The target is the AbiEi antitoxin C-terminal domain-containing protein.

Target sequence: MTVADLQTFSIAEQHALVLDGIARRSWHSIAPLAPIDPVAFRLQAIMPRDAERAVAVGITAVWVLGLTLTPPRTVEIAGIDGVRLYDTRREVRVREMAIPLGDCHRFGGYLVTTPNRTAADIARYGAEDTEAVLQQIAAHPDFDAEKVCDVFARTPHLPYVRRARRRLRSTLTHPVGVINAIDPSNTVQQPL

Starting binder sequence: SEPELVRFLLYLIEMLGQAKNDPYAFEFVIAMFENFVDKLVDDPELREKFYEIFQEAVERLRGS

Modelled complex:
């Protein structure tokens, strides 16, 4: 490796080169490892040590699933079936939500709410950018508005369910999405 | 295993570089690193090495 090689590498590659002593000894063990699953990686990095009954929720789930590039302000977790969680990290917010296991996906031994449960939760208690976040979730291949409505039907006692239904309906009728989201027919080409 | 831990560290450093110009994202990646080391890196010698490497990356990105 030459000086010119160092000048062309990214910052991460330059730090990999600094790790050469560690990486060289382990390289035959590192190279055959399966590619990192980004969802499992994000969960591994944020979830507490004893996370068997913890699930990532809300805006945290949106980021975990790769549906936004912006990390959340806090790590939001809730207990499966209302199990009480304890976490002392300053960046963690334990949400008082009873999440059934059927509303979760598992990645690398950790849990995150499905896109449909995430959409239902965001629609209920999301902040000022809720519609934009719902549009990002609606792009997920597993998104299904009927399954989101099933979550509302199973949780009728939760606050803001009527508002959540309206927000979901508004997102599904978004002008940009209606023209180009579902039907690829291009009888008239539009600018932009 | 140590190879898996090294790979995880390299991924965190890449994320740190991608967050260079976003102070909130940058601090979030630092918190991810601290949780990772606290949870998974029990060997004191390896833990010290990981902190040295990650702190050098932080200094380079903030000092550039």
């Amino acid at each position: 490796m030459t000086v010119a090689d160092l000048q062309t590498f990214s910052i991460a590659e330059q730090h990999a080169l600094v790790l050469d002593g560690i990486a060289r000894r382990s390289w035959h063990s590192i190279a055959p490892l399966a590619p990192i699953d980004p969802v499992a990686f994000r969960l591994q990095a944020i979830m507490p040590r004893d996370a068997e009954r913890a699930v990532a929720v809300g805006i945290t789930a949106v980021w975990v699933l790769g549906l936004t590039l912006t990390p959340p302000r806090t790590v939001e977790i809730a207990g499966i079936d209302g199990v009480r969680l304890y976490d002392t990290r300053r960046e963690v917010r334990v949400r008082e939500m009873a999440i059934p296991l059927g509303d979760c996906h598992r990645f690398g031994g950790y849990l995150v709410t499905t896109p449909n449960r995430t959409a239902a939760d965001i629609a209920r208690y999301g902040a000022e950018d809720t519609e934009a976040v719902l549009q990002q979730i609606a792009a997920h291949p597993d998104f299904d508005a009927e399954k989101v409505c099933d979550v509302f039907a199973r949780t009728p006692h939760l606050p803001y369910v009527r508002r959540a239904r309206r927000r979901l309906r508004s997102t599904l009728t978004h002008p940009v999405g209606v023209i180009n989201a579902i039907d690829p027919s291009n009888t008239v080409q539009q600018p932009l | 295993s140590e190879p898996e831990l090294v790979r995880f560290l390299l991924y965190l450093i890449e994320m740190l570089g991608q967050a260079k110009n976003d102070p909130y994202a940058f601090e979030f990646v630092i918190a991810m690193f601290e949780n990772f080391v606290d949870k998974l890196v029990d060997d004191p010698e390896l833990r010290e090495k990981f902190y040295e490497i990650f702190q050098e990356a932080v200094e380079r990105l903030r000092g550039s």

Every structure described here, and every gain, loss or neutral effect, is computed rather than measured.

## Mutant 1

Changing leucine 10 to lysine, lysine 39 to tyrosine and leucine 61 to tryptophan in the binder is expected to lower affinity for the target sharply. Binder Lys39 hydrogen-bonds to target Tyr110 and the backbone of Gln44 and Met47, and lies against Pro48 and Arg49. The mutant docks differently, with Tyr39 only grazing target Ile30. Positions 10 and 61 make no lasting contact before or after, so losing the lysine's network is the likeliest cause. The starting design remains the parent sequence.

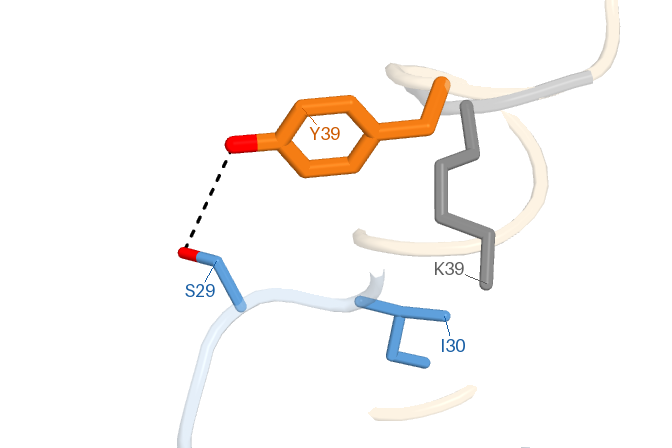
Lysine 39 to tyrosine near target Ser29 and Ile30, with the old binder overlaid on the new pose, the old side chain gray, the new one orange and target residues blue. Dashes in these pictures mark polar contacts in a single prediction; a bond that most other predictions lack is treated as absent in the text.

## Mutant 2

Binding is examined for the mutant with glutamate 4 to lysine, arginine 7 to tryptophan and glutamate 14 to proline, and the predicted result is a large loss. In the parent sequence, Glu4 and Arg7 rest on target Leu33, and Arg7 also reaches Ile36 and hydrogen-bonds to the Ala34 backbone. The mutant has no reliable placement. Tryptophan may fail to replace that bond, and proline may disrupt the first helix.

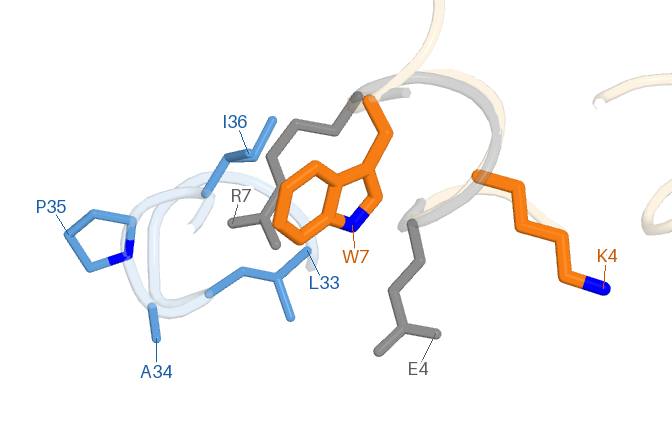
Arginine 7 to tryptophan and glutamate 4 to lysine, overlaid on the earlier pose beside target Leu33 through Ile36.

## Mutant 3

Applied to the parent sequence, glutamine 18 to aspartate, tyrosine 24 to glycine and leucine 61 to tyrosine are predicted to favor binding. Binder Tyr24 leans on target Arg73, which Gly24 hardly reaches, while positions 18 and 61 stay out of steady contact. The binder shifts: its Asp22 gains a salt bridge to Arg73 and its Phe28 meets target Arg73 and Thr74, although Lys39 loses its backbone hydrogen bond to target Arg49. Removing the ring at 24 may make room for this fit. All three edits are carried forward.

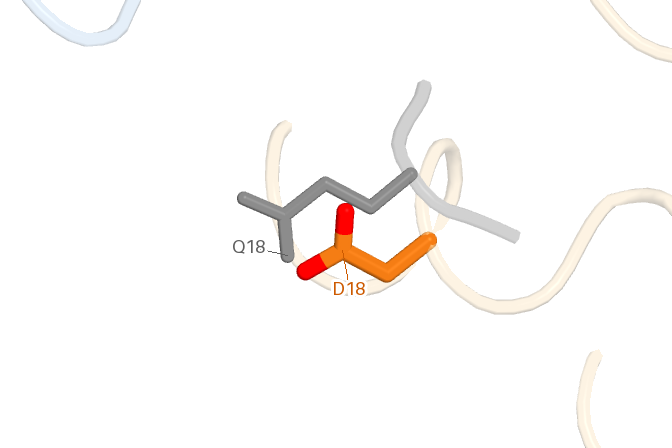
Glutamine 18 to aspartate, with no target residue near enough to draw.

## Mutant 4

With glutamate 4 to glutamine, asparagine 35 to arginine and lysine 49 to isoleucine, predicted binding weakens greatly. Binder Asn35 hydrogen-bonds to target Arg89 and the backbone of Ala45 and Met47, while Glu4 and Lys49 touch target Leu33 and Ile22, respectively. No dependable complex emerges for the mutant. Arginine is plausibly too long for the asparagine's site and repelled by Arg89, though the other edits may contribute.

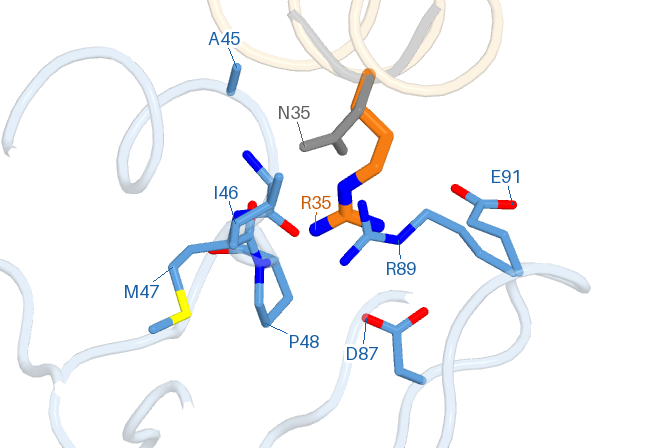
Asparagine 35 to arginine, overlaid on the earlier pose near target Ala45, Met47 and Arg89.

## Mutant 5

Carrying binder edits glutamate 2 to tyrosine, leucine 10 to histidine and glutamate 14 to arginine, the modelled complex appears far less stable. In the current parent sequence, Glu2 forms a salt bridge with target Arg25, Leu10 sits against target Phe9 and Leu17, and Glu14 has no regular partner. The mutant's position is uncertain, but polar histidine may suit that hydrophobic patch poorly.

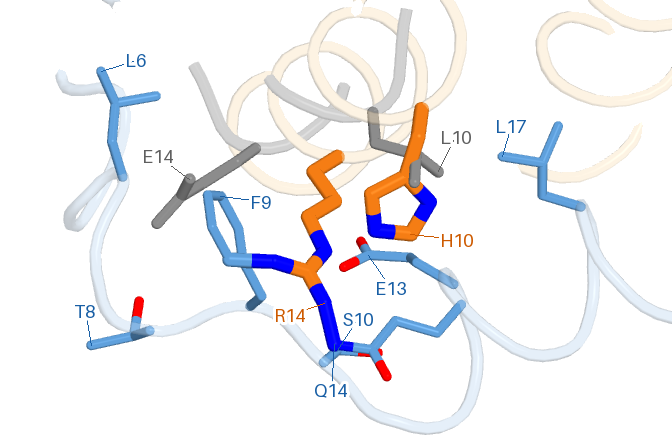
Leucine 10 to histidine and glutamate 14 to arginine near target Phe9, Glu13 and Leu17.

## Mutant 6

Changing phenylalanine 28 to tryptophan and leucine 40 to asparagine in the binder is expected to lower affinity severely. Binder Phe28 nestles among target Ile46, Trp63 and Pro71 through Val75, and Leu40 rests on target Gln44. The mutant cannot be placed with confidence. The larger ring may overfill the pocket, and asparagine gives up nonpolar surface, but these effects cannot be separated.

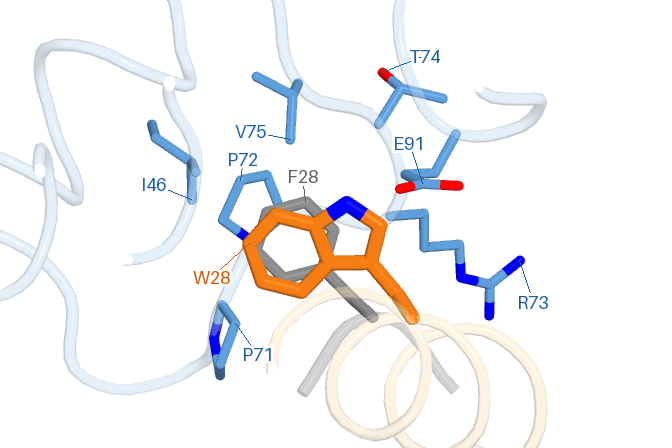
Phenylalanine 28 to tryptophan among target Ile46 and Pro71 through Val75.

## Mutant 7

For the mutant with glutamate 2 to phenylalanine and asparagine 35 to aspartate, the computed result is a large loss of binding. Binder Asp35 forms a salt bridge with target Arg89 but lacks the amide that donates hydrogen bonds to the target backbone, which may explain the loss. The pose also shifts: binder position 2 trades target Arg25 for Phe9, Glu13 and Leu17, and the first helix loses contacts with target Ser29 and Ile30.

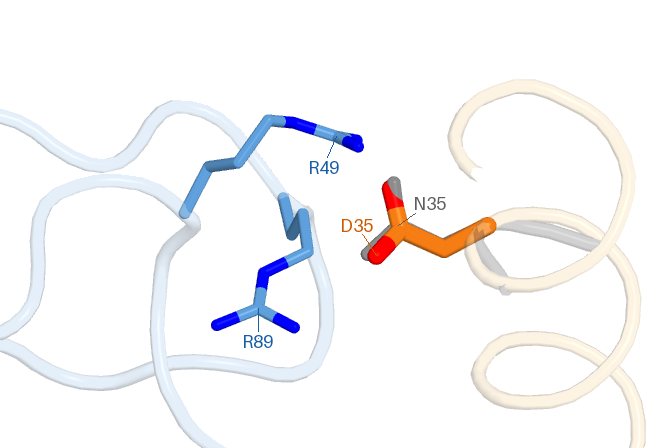
Asparagine 35 to aspartate near target Arg49 and Arg89, with the old binder overlaid on the new pose.

## Mutant 8

Applied to the parent sequence, phenylalanine 8 to glycine and phenylalanine 36 to tryptophan are predicted to favor binding. Binder Phe8 covers target Ile36 and Phe41, which Gly8 only brushes. Meanwhile Trp36 presses against target Phe41 and Ala45, where Phe36 scarcely reaches Ala45. The vacated space may accommodate the larger ring, though neither edit is tested alone. Binder Lys39 loses its hydrogen bond to target Tyr110. Both edits enter the parent sequence.

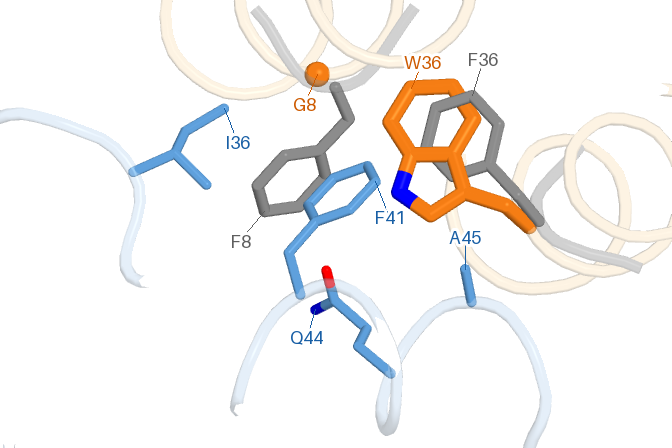
Phenylalanine 36 to tryptophan and phenylalanine 8 to glycine near target Ile36, Phe41 and Ala45.

## Mutant 9

With glutamate 2 to tyrosine and arginine 60 to aspartate, predicted binding holds steady. Binder position 2 exchanges its salt bridge to target Arg25 and hydrogen bond to Ser26 for packing against Ile22, Ala23 and Ser26. Binder Asp60 gains a hydrogen bond to target His15. Tolerance of Tyr2 here suggests that the other edits drive the loss in mutant 5. The parent sequence is unchanged.

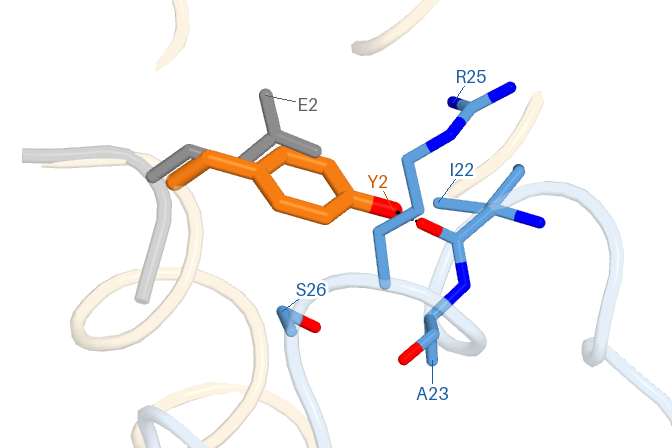
Glutamate 2 to tyrosine near target Ile22, Ala23, Arg25 and Ser26.

## Mutant 10

Carrying binder edits glutamate 2 to isoleucine, lysine 20 to glutamine and leucine 46 to valine, the modelled complex appears about as stable as before. The binder shifts, Ile2 lacks the links to target Arg25 and Ser26, and Val46 falls short of target Ile22, so these contacts seem dispensable. Position 20 remains unengaged. The edits are not kept.

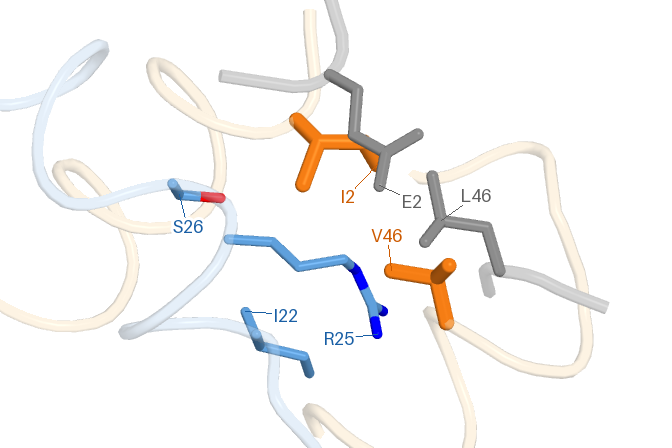
Glutamate 2 to isoleucine and leucine 46 to valine near target Ile22, Arg25 and Ser26.

## Mutant 11

Changing isoleucine 13 to asparagine and methionine 15 to isoleucine in the binder is expected to leave affinity intact. Ile15 preserves methionine's hydrophobic contact with target Trp63, and position 13, previously unengaged, just skims target Val18. New contacts elsewhere with target Pro38, Leu69 and Pro71 bring no evident advantage, and the parent sequence stands.

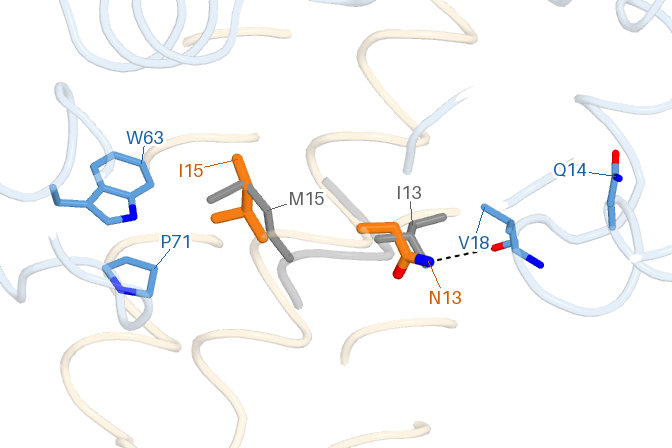
Methionine 15 to isoleucine and isoleucine 13 to asparagine near target Val18, Trp63 and Pro71.

## Mutant 12

Binding is examined for the mutant with isoleucine 13 to threonine, arginine 60 to glutamate and arginine 62 to alanine, and the predicted result is parity with the parent sequence, which is retained. None of the old side chains contacts the target steadily. Thr13 merely grazes target Glu13, Glu60 brushes target Ile11 and His15, and Ala62 stays clear, consistent with peripheral roles.

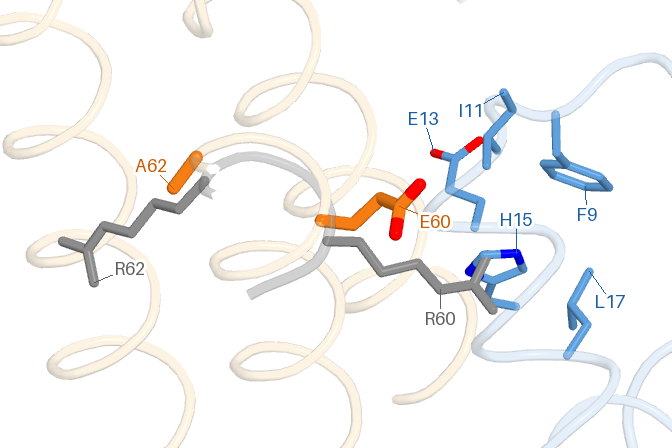
Arginine 60 to glutamate and arginine 62 to alanine near target Phe9, Ile11 and His15.

## Mutant 13

Applied to the parent sequence, glycine 8 to serine and tyrosine 61 to leucine are predicted to be binding-neutral. Ser8 firms up contact with target Phe41, and Leu61, unlike Tyr61, meets target Phe9. Since leucine returns without apparent cost, Tyr61 probably does not explain the gain in mutant 3. Neither edit is adopted.

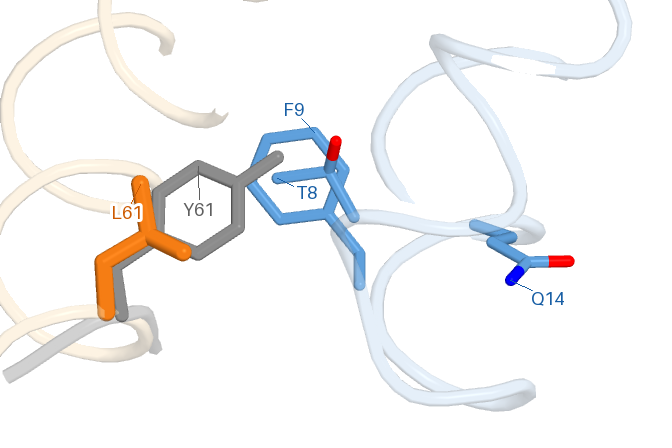
Tyrosine 61 to leucine near target Thr8, Phe9 and Gln14.

## Mutant 14

With glutamate 2 to leucine, lysine 20 to arginine and leucine 40 to tyrosine, computed binding holds steady. Leu2 gives up glutamate's polar bonds for glancing contact with target Ile22 and Ser26, and position 20 stays free. Tyr40 rests on target Gln44 as leucine does, suggesting that either bulky side chain serves. Binder Lys39 regains its bond to target Tyr110, but the parent sequence stays the same.

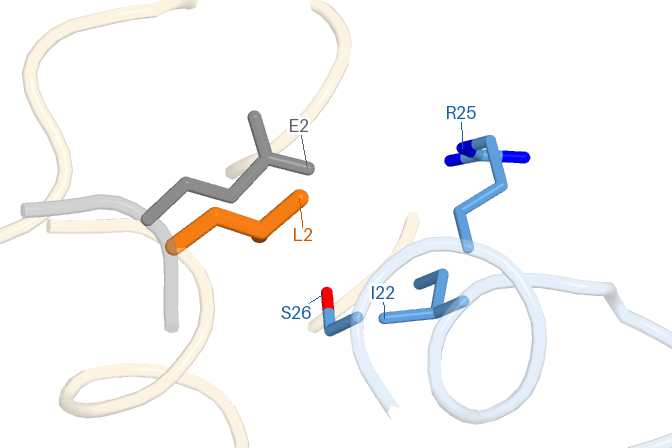
Glutamate 2 to leucine near target Ile22, Arg25 and Ser26.

## Mutant 15

Carrying binder edits glycine 17 to isoleucine and methionine 32 to aspartate, the modelled complex appears much less stable. Binder Met32 lies against target Ala45 and Trp63, whereas Gly17 has no lasting contact. No trustworthy pose is found for the mutant. Burying a charge against this nonpolar surface is the probable cost, although Ile17 could also disturb the binder's fold.

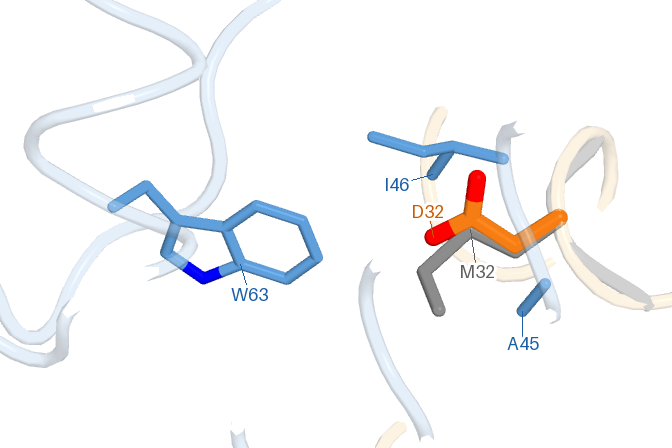
Methionine 32 to aspartate, overlaid on the earlier pose beside target Ala45, Ile46 and Trp63.

## Mutant 16

Changing proline 3 to alanine, valine 6 to isoleucine and alanine 31 to glycine in the binder is expected to leave affinity about the same. Ala3 keeps contact with target Ser29 and adds Ile30, Ile6 keeps target Ile30 while trading Ala23 for Ile22, and Gly31 largely withdraws from target Glu91. These modest packing changes seem to balance, and none is carried forward.

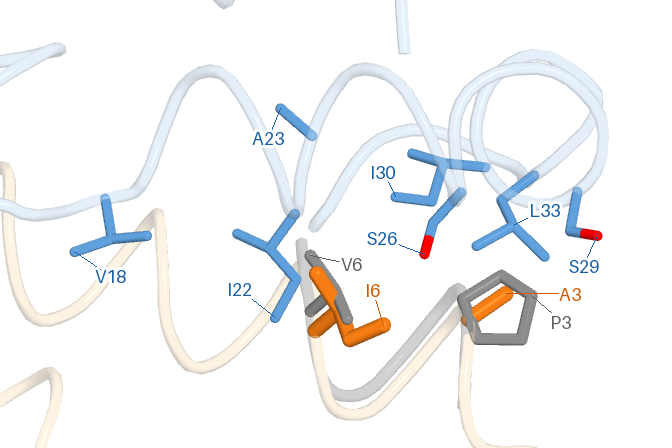
Valine 6 to isoleucine and proline 3 to alanine near target Ile22, Ser29 and Ile30.

## Mutant 17

For the mutant with arginine 7 to glutamine and tyrosine 11 to phenylalanine, predicted binding is on a par with the parent sequence. Gln7 still lies along target Leu33 and Ile36 and hydrogen-bonds to the Ala34 backbone, though no longer to that of Leu33. Phe11 keeps target Ile36 and Phe41 and adds Pro38. Neither the arginine's charge nor the tyrosine's hydroxyl seems essential. The edits are set aside.

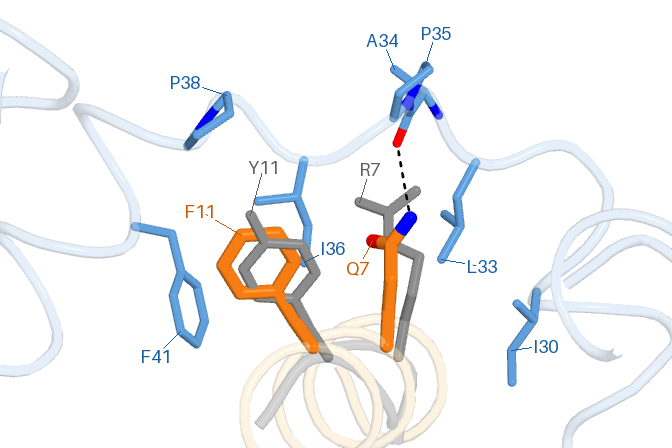
Arginine 7 to glutamine and tyrosine 11 to phenylalanine near target Leu33, Ala34, Ile36 and Phe41.

## The final design

The best design is mutant 8, which includes the edits of mutant 3. It has a confidently modelled interface and is predicted to bind far better than the start.

Final binder sequence: SEPELVRGLLYLIEMLGDAKNDPGAFEFVIAMFENWVDKLVDDPELREKFYEIFQEAVERYRGS

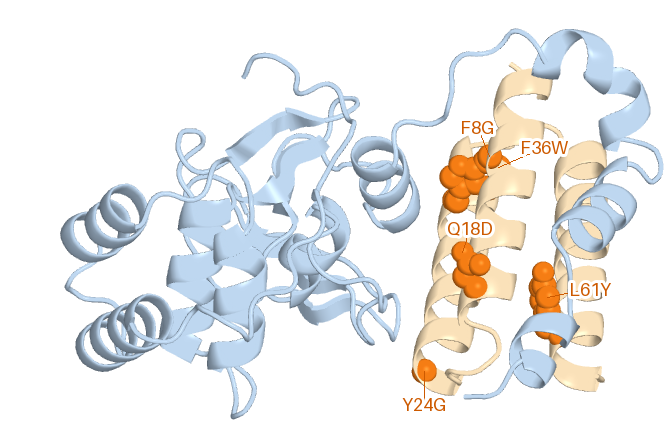
The whole final complex, with the target pale blue, the binder pale orange and side chains that differ from the start as orange spheres.

The predictions favor a binder anchored by its second helix, although the grouped edits make each position's role an inference. That helix offers Phe28 to the pocket by target Trp63 and Pro71, nonpolar Met32 to target Ala45 and Trp63, and Trp36, paired with a small residue at binder position 8, to target Phe41 and Ala45. Binder Asn35 and Lys39 donate hydrogen bonds to the target backbone at Gln44, Ala45 and Met47, and glycine at 24 may let binder Asp22 reach target Arg73.

In support, the predictions favor a flexible hydrogen-bond donor at binder position 7, an aromatic ring at 11 and sizable hydrophobic side chains at 15 and 40, while positions 2, 13, 20 and 60 tolerate variety. They argue against replacing Asn35 or Lys39, enlarging Phe28 or putting a charge at 32 and, less directly, against polar residues at 10 or proline in the middle of the first helix.